Substitutions in a nanobody against a Burkholderiales protein-tyrosine-phosphatase

The target was a protein-tyrosine-phosphatase from Burkholderiales, and the sequence used may be one domain of the protein. The site combined helix surfaces, strand residues and several loops, with many acidic side chains among them. The binder was a nanobody (VHH) of 112 residues. Nothing was measured in a laboratory: all structures and outcomes were computed predictions.

Target sequence: MGFQMLEHQLAKTRVLFVCMGNVCRSPVAQAVFEKKLTQSGLAACIEVDSAGTGDHHVGQKPDSRSQHAAAFRGYSLIGQVARQITAEDFDHFDMILAMDWQNMRELQNLAPPQHRHKIELVMRYAQNSDDAEVPDPYYEEQHAFNKVVDYLEDAATGLLDVVKRRAPQPVAA

Starting nanobody sequence: EVQLVESGGGLVQAGGSLRLSCVASGIPSLSFTMAWYRQPPGNERDWVATIKPLGTYYADSVKGRFTVSRDNAKNTLYLQMNSLEPEDTATYYCWDRAYRIWGQGTLVTVSS

Predicted structure:
């Protein structure tokens, strides 16, 4: 049995980050986590995307203040375009990670009952912060956008540990 | 090493079509998210299209005219460009998000 046949058996974890508009928080979460996956050699095993619960910003690039905060820390939001979560997302993704309790409530209302267990607060995975939420920075000043990156780096670190435990292991010779 | 090589660019009259290809090597499969960008002469690199497992997304300037697709068996990303306009003249680049790499680019020139 060669490695080619074992690739069919590899479990792939699919992660969706969700906020309200998909312009301030969830794009940053996606970029931060994707970078950690690439650095860990897991980019081919872990699918990552982001979406919003609302449709007000659909088609827009991430908020320029989020882009600034992310870029200062070495994260690129290039290629991200806001979209609204769909019914297909609940079936497709294994983990659906909300930024705050408002996002959580909206997702629980939208999700089919059989998929509600997939929905968690992203800060559940934070290793250093006790905060339950990533606050919405939309109506705030740049400092709030910078703090979003801090929160999401912490959460993404813990999330990486969890997905590593779920990642397939190659069969050793 | 991971490499992306674009091809299919050239000179075409307005209203014409081209299909660009981007072949990936040095990896077992294309990343989940792949994109096309373009850089018009003397301008910055602009986003054109993105393909993800569940959907495709386009800049407003190309919607309805351009189609991004992929063939995972061939590790190839495509951009079908129809109804080309002189404003589409640019060097076209593919982008692999996971490896954060660009191809070398392929020049598309659309004449009136």
């Amino acid at each position: 049995m060669g490695f080619q046949m074992l690739e069919h058996q590899l479990a792939k974890t699919r992660v969706l980050f969700v906020c309200m508009g998909n312009v301030c928080r969830s794009p940053v979460a996606q970029a931060v986590f994707e970078k950690k996956l690439t650095q860990s050699g897991l980019a081919a095993c872990i699918e990552v995307d982001s979406a919003g619960t609302g449709d007000h910003h659909v088609g827009q690039k991430p908020d320029s203040r989020s882009q600034h905060a992310a870029a200062f820390r070495g994260y690129s939001l290039i290629g991200q375009v806001a979209r609204q979560i769909t019914a297909e997302d609940f079936d497709h993704f294994d983990m659906i990670l909300a930024m705050d309790w408002q996002n959580m409530r909206e997702l629980q209302n939208l999700a089919p009952p059989q998929h509600r267990h997939k929905i968690e607060l992203v800060m559940r995975y934070a290793q250093n912060s006790d905060d339950a939420e990533v606050p919405d920075p939309y109506y705030e000043e740049q400092h709030a956008f910078n703090k979003v990156v801090d929160y999401l780096e912490d959460a993404a670190t813990g999330l990486l540990d969890v997905v590593k435990r779920r990642a397939p292991q190659p069969v050793a010779a | 090493e991971v490499q992306l090589v674009e091809s299919g660019g050239g000179l075409v009259q307005a209203g014409g079509s081209l299909r660009l290809s981007c072949v990936a090597s040095g990896i077992p499969s294309l990343s989940f998210t792949m994109a096309w960008y373009r850089q018009p002469p003397g301008n910055e690199r602009d986003w054109v299209a993105t393909i993800k497992p569940l959907g495709t997304y386009y800049a407003d300037s190309v919607k309805g005219r351009f189609t991004v697709s992929r063939d995972n068996a061939k590790n190839t990303l495509y951009l079908q460009m129809n109804s080309l306009e002189p404003e589409d003249t640019a060097t076209y680049y593919c982008w692999d998000r996971a490896y954060r790499i660009w191809g070398q680019g392929t020049l598309v020139t659309v004449s009136s």

Residues are numbered sequentially along each chain, without an antibody numbering scheme. In the starting model, the binder's Phe32 in CDR1 lay against the target's Ala44 to Glu47. In CDR2, Lys52 formed a salt bridge with the target's Asp49, while Pro53, Leu54 and Tyr57 rested on its Glu47, His92 and Arg83, respectively. In CDR3, Arg97 paired with the target's Glu34. The framework also took part, with Tyr37 and Trp47 against the target loop running from Ile78 to Val81.

The first step was F32P in CDR1, and this form was predicted to perform worse against the target than the starting design. The binder's Phe32 had covered the target's Ala44, Cys45, Ile46 and Glu47, whereas the proline variant could not be placed with confidence. Proline offers much less surface and restricts the backbone, either of which might have mattered here.

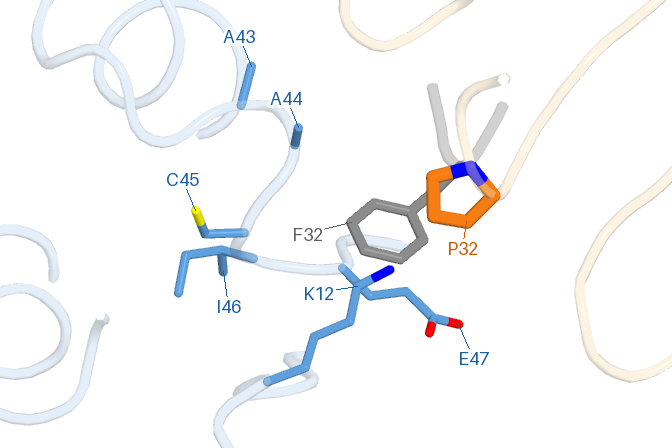
F32P is shown near the target's Ala44 to Glu47, with the old side chain in gray, the new one in orange and target residues in blue. Only one of the repeated predictions is pictured each time, with dashes for its possible hydrogen bonds; the text counts only contacts that most of the models share.

The model suggested that L54N, in CDR2, hindered recognition of the target. The binder's Leu54 had leaned on the target's His92, and with asparagine no reliable binding position emerged. The shorter, polar side chain may have given up that packing without finding a partner of its own.

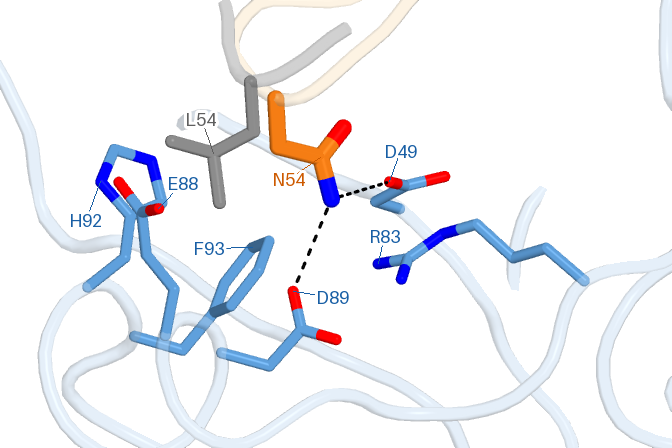
L54N is shown with the target's Asp49, Arg83, Asp89 and His92.

With F32L present, the binder's hold on the target was predicted to loosen. Leucine kept the position hydrophobic but lacked the flat ring that had lain along the target's Ala44 to Glu47. The modelled complex was uncertain, though the result suggested that hydrophobicity alone was not enough.

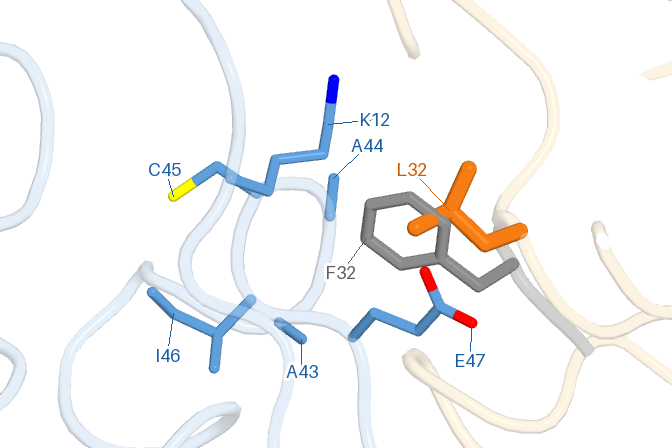
F32L is shown beside the target's Ala43 to Glu47.

Incorporating F32Y was expected to reduce affinity. Tyrosine retained the ring that had met the target's Ala44 to Glu47 and added only a hydroxyl, yet its placement was unreliable too. The contacts did not explain why so small a change was costly.

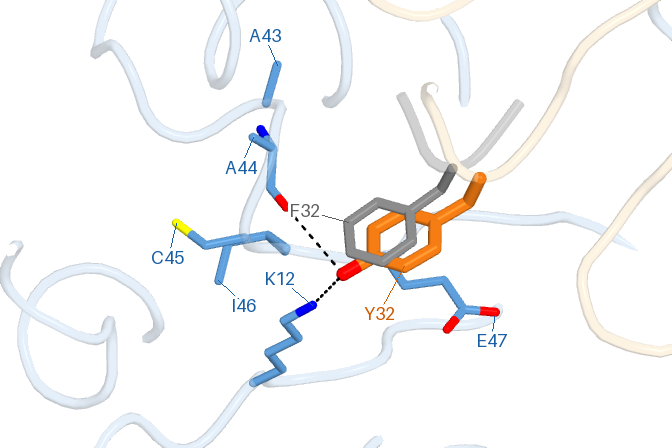
F32Y is shown with the target's Lys12 and Ala43 to Glu47.

The next step was L54T, which lowered predicted affinity. Threonine is short and branches close to the backbone, so it may have been unable to reach the target's His92 as the binder's leucine had. No dependable structure was available to check this, and the starting design remained the best design so far.

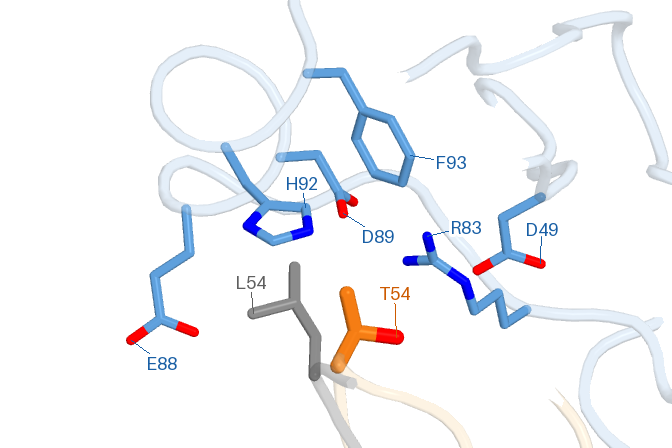
L54T is shown with the target's Glu88, Asp89, His92 and Phe93.

When R100D was made in CDR3, predicted recognition of the target improved. The binder's Arg100 had only grazed the target's Ala31, Lys35 and Ser76. Aspartate kept just the faint contact with Ser76, while the binder's Trp95 gained packing on the target's Gly79. Since the aspartate itself did little, the benefit may have come from removing a bulky, poorly engaged arginine. R100D was carried forward.

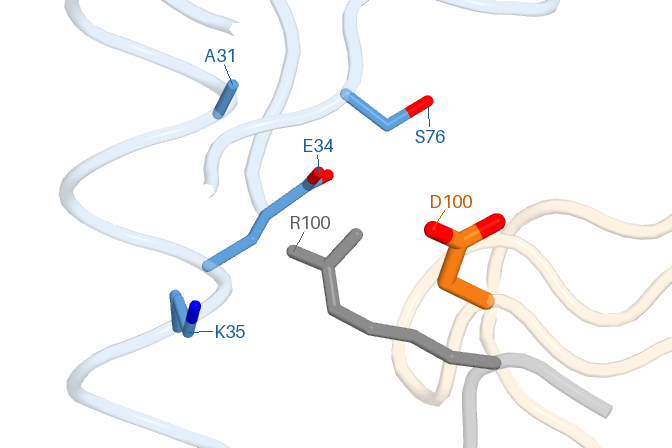
R100D is shown with the target's Ala31, Glu34, Lys35 and Ser76.

The L54D form was predicted to perform far worse than the best design so far. Where the binder's leucine had met the target's His92, aspartate left the complex unresolved. It brought a short, negatively charged side chain to a region containing the target's Glu88 and Asp89, so repulsion plausibly added to the loss of packing.

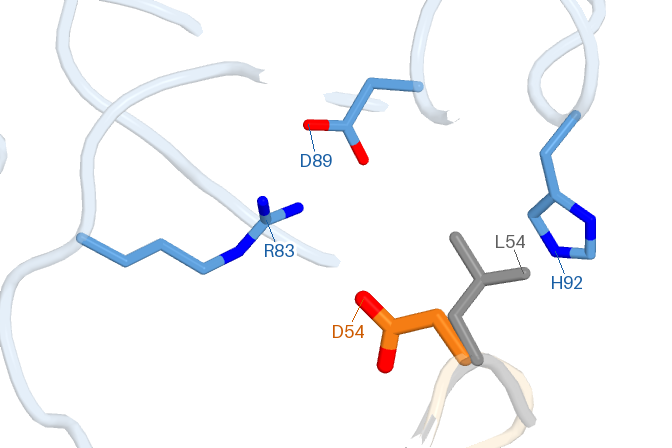
L54D, laid onto the earlier design's pose, is shown with the target's Arg83, Asp89 and His92.

The model suggested that D100K enhanced recognition. Where aspartate had merely brushed the target's Ser76, the binder's Lys100 packed against it and formed a salt bridge with the target's Glu34. The binder's Arg97 gained a salt bridge to the target's Asp49 but lost its packing on Glu34 and its hydrogen bond to the Ile78 backbone. The binder's Ala98 also lost its backbone hydrogen bond to the target's Thr38.

Both aspartate and lysine had now improved on arginine, so charge alone could not explain position 100. How well the side chain fitted seemed to matter more. Lys100 was kept.

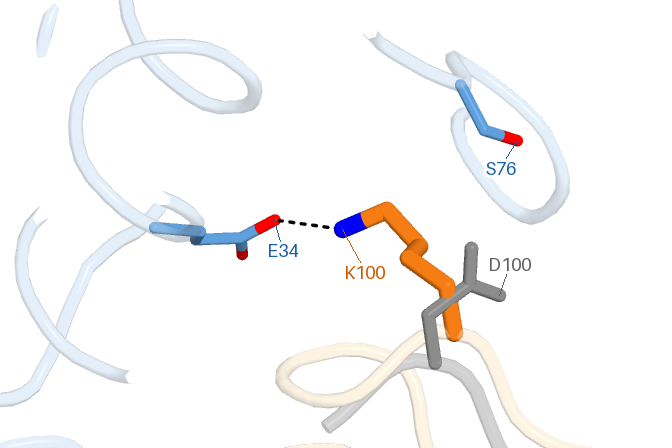
D100K is shown with the target's Glu34 and Ser76.

With Y99E in CDR3, the predicted hold on the target loosened greatly. The binder's Tyr99 had packed on the target's Thr38 and Ala43, and the glutamate variant had no trustworthy placement. These small, uncharged residues probably suited a broad ring better than a carboxylate, for which they offered no countercharge.

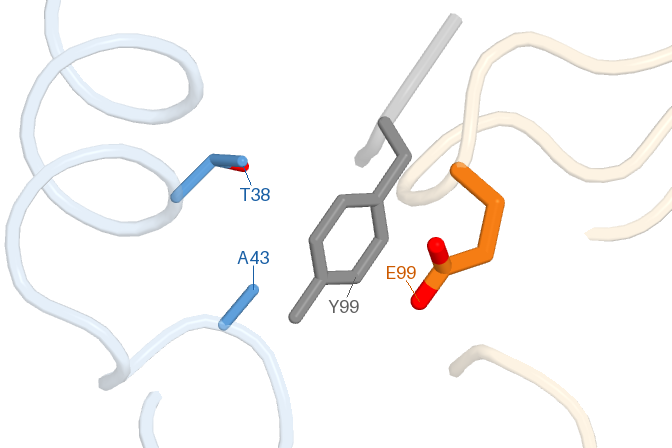
Y99E is shown with the target's Thr38 and Ala43.

Incorporating F32L/R97K/Y99D was expected to reduce affinity sharply. This step altered the binder's Phe32 against the target's Ala44 to Glu47, its Arg97 between Glu34 and Asp49, and its Tyr99 against Thr38 and Ala43. The complex could not be modelled confidently. F32L had already been unfavorable alone and Y99D resembled Y99E, but the loss could not be divided among the three, and it said little about lysine at 97.

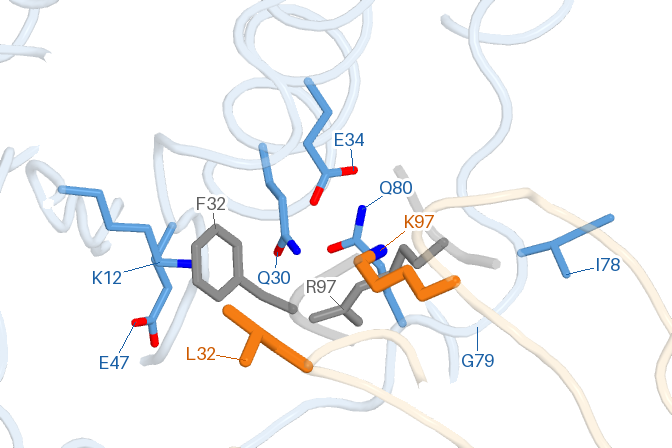
F32L and R97K are shown with target residues including Glu34, Glu47, Ile78 and Gly79.

R97Q came next, and it raised predicted affinity by a large margin. The binder's Arg97 had formed salt bridges with the target's Glu34 and Asp49. Glutamine gave these up, instead hydrogen bonding to the backbone of the target's Ile78 and packing on Gly79. A neutral amide can both donate and accept hydrogen bonds, which suits exposed loop backbone. That fit was apparently worth more than the salt bridges, whose charges are costly to strip of water. R97Q joined Lys100 in the best design so far.

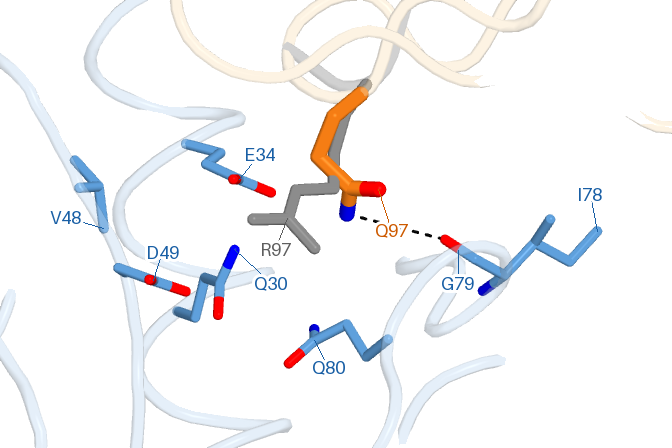
R97Q is shown with the target's Glu34, Asp49, Ile78 and Gly79.

When F32D was made, predicted recognition continued about unaltered. The binder's Phe32 had by now been touching the target's Ala11 as well as Ala44 to Glu47. Aspartate retained packing only on Glu47, whose negative charge it shared, but formed a salt bridge with the target's Lys12.

The binder also shifted. Its Trp47 and Leu54 gained packing on the target's Val81 and Asp89, its Ala98 backbone bonded to Thr38, and its Tyr99 lost contact with that threonine. Gains and losses appeared to cancel, showing that a ring at 32 was not indispensable in this background. Phe32 was retained.

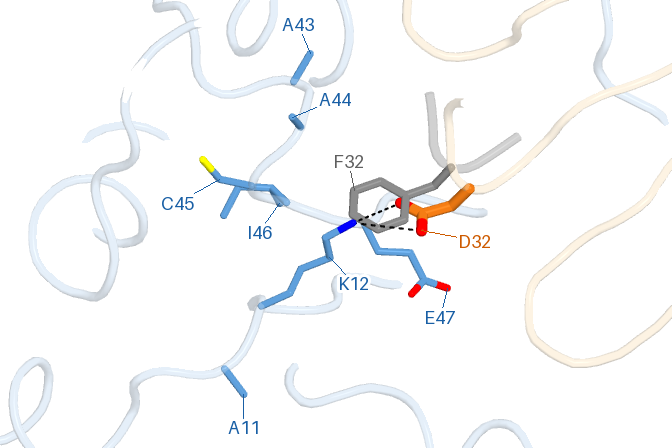
F32D is shown with the target's Ala11, Lys12 and Ala43 to Glu47.

F32P, now in the design carrying Gln97 and Lys100, was predicted to perform worse than the best design so far. Proline touched only the target's Glu47, giving up phenylalanine's contacts with Ala11 and Ala44 to Ile46. The binder moved, and its Gln97 gained a hydrogen bond to the target's Glu34. That apparently did not repay the lost packing, and proline had no charge with which to engage the target's Lys12.

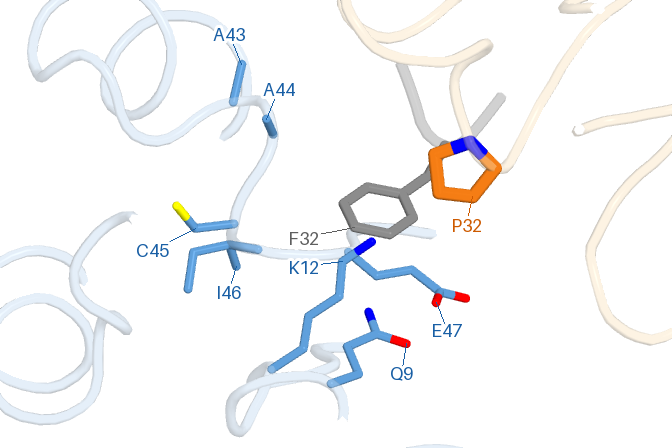
F32P is shown with the target's Lys12 and Ala43 to Glu47.

The model suggested that L54F hindered recognition. The binder's Leu54 packed on the target's Glu88 and His92 at this stage, and phenylalanine kept both while adding Phe93. The contacts therefore did not account for the decline, and extra hydrophobic coverage was evidently no guarantee of a better prediction.

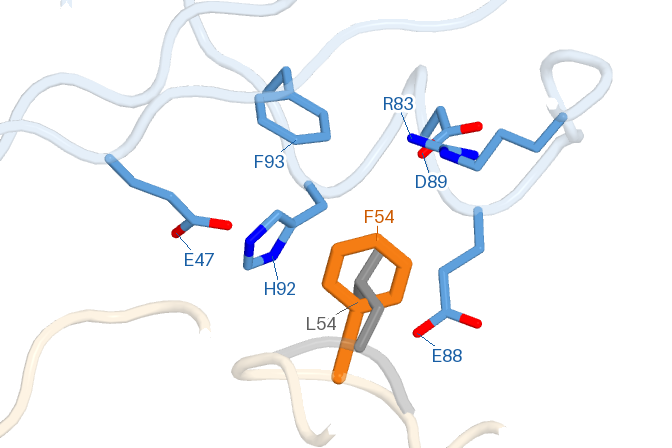
L54F is shown with the target's Glu88, Asp89, His92 and Phe93.

With F32I present, the binder's hold was predicted to loosen greatly. Phenylalanine's packing on the target's Ala11 and Ala44 to Glu47 gave way to a complex with no credible placement. Isoleucine's branching near the backbone may have been awkward here. As with leucine earlier, an aliphatic side chain did not stand in for the ring.

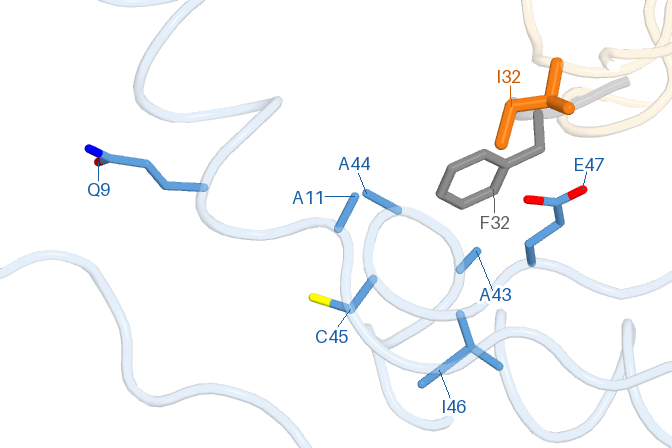
F32I is shown with the target's Ala11 and Ala43 to Glu47.

Incorporating L54Q was expected to reduce affinity. The binder's Gln54 formed a hydrogen bond with the target's Asp49 but abandoned leucine's packing on Glu88 and His92. An exposed hydrogen bond competes with water, and this one was probably poor compensation. The design with Leu54, Gln97 and Lys100 stayed ahead.

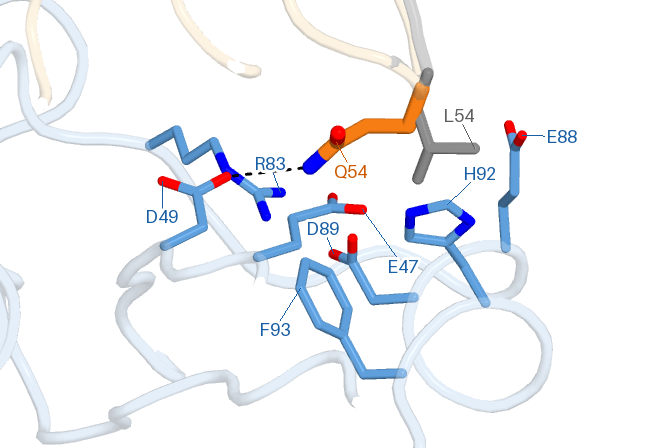
L54Q is shown with the target's Asp49, Glu88 and His92.

The next step combined F32P/L54R/K100Q, and it raised predicted affinity relative to the best design so far. The binder's Arg54 kept leucine's packing on the target's Glu88 and His92 and extended it to Phe93. It also formed a salt bridge with the target's Asp89 and a hydrogen bond with Thr86, although it lay near the positively charged Arg83. A long stalk ending in a positive group plausibly suited this mixture of rings and acids.

The binder's Gln100 lost lysine's salt bridge with the target's Glu34, but packed on Tyr75 and Ser76 and hydrogen bonded to the Ser76 backbone. Pro32 again kept only the target's Glu47 from phenylalanine's contacts. As the binder shifted, its Pro28 met the target's Ala44, its Thr33 bonded to Gln30, and its Tyr37 bonded to the Ile78 backbone. All three substitutions were carried forward, but none could be credited individually. Proline had been unfavorable alone, so it may have been either helpful in this combination or merely tolerated.

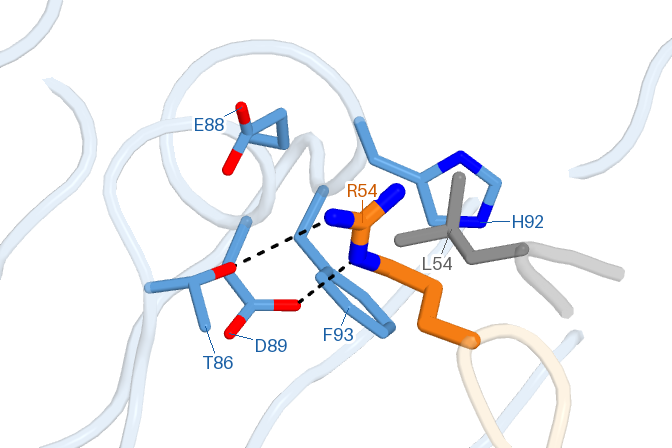
L54R is shown with the target's Thr86, Glu88, Asp89, His92 and Phe93.

When A98L was made in CDR3, predicted recognition deteriorated sharply. The binder's Ala98 had packed on the target's Glu34, and leucine reached Thr38 and Ala43 as well. However, the binder's Tyr99 lost its contact with the target's Ala43, and its Pro28 lost Ala44. The larger side chain seemed to intrude on its neighbor's space and disturb the surrounding fit, and alanine was retained.

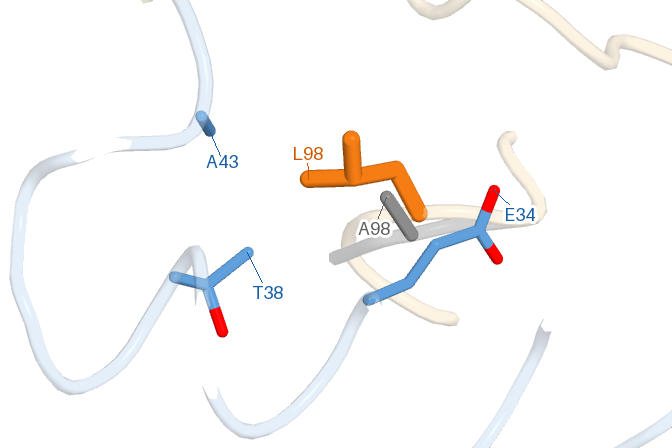
A98L is shown with the target's Glu34, Thr38 and Ala43.

The best design overall carried F32P/L54R/R97Q/R100Q relative to the start. It was predicted to be far better than the starting nanobody, and its interface was modelled with confidence.

Final nanobody sequence: EVQLVESGGGLVQAGGSLRLSCVASGIPSLSPTMAWYRQPPGNERDWVATIKPRGTYYADSVKGRFTVSRDNAKNTLYLQMNSLEPEDTATYYCWDQAYQIWGQGTLVTVSS

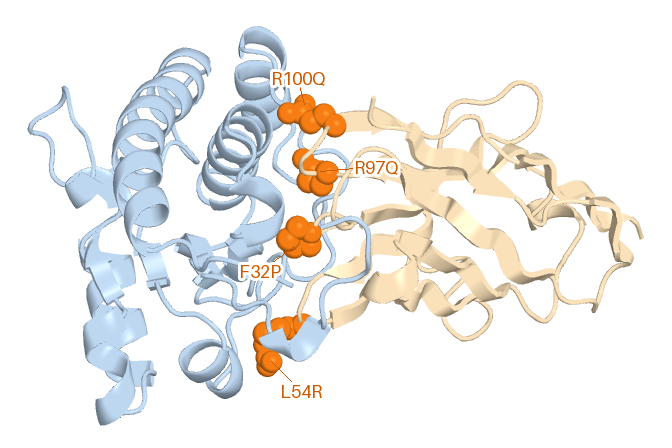
The whole final complex is shown with the target in pale blue, the binder in pale orange and the side chains that differ from the start as orange spheres.

For this target, the predictions favored neutral hydrogen bonding along its loop from Tyr75 to Val81. Glutamine at binder position 97 had the clearest individual support, and in the final model it bonded to the backbone of the target's Ser76 and Gly79. Gln100 engaged the same loop, although it was tried only in combination and lysine had also been favorable there. The binder's Tyr37, Trp47, Thr50, Tyr57, Trp95 and Trp102 lined this loop too, and its Lys52 paired with the target's Asp49, but none of these was varied.

Against the target's Glu34, Thr38 and Ala43, the predictions favored a small residue at binder position 98 beside tyrosine at 99, and argued against bulk at the former or an acid at the latter. At binder position 54, they favored keeping contact with the target's His92, through leucine or, within the final combination, an arginine that also reached Asp89. Asparagine, threonine, glutamine, phenylalanine and especially aspartate were disfavored there. Binder position 32 depended on context: no lone substitution beat phenylalanine, aspartate roughly matched it, leucine, isoleucine and tyrosine fell short, and proline was supported only together with Arg54 and Gln100. Throughout, the predictions favored side chains that fitted their surroundings, and added bulk or salt bridges did not assure a gain.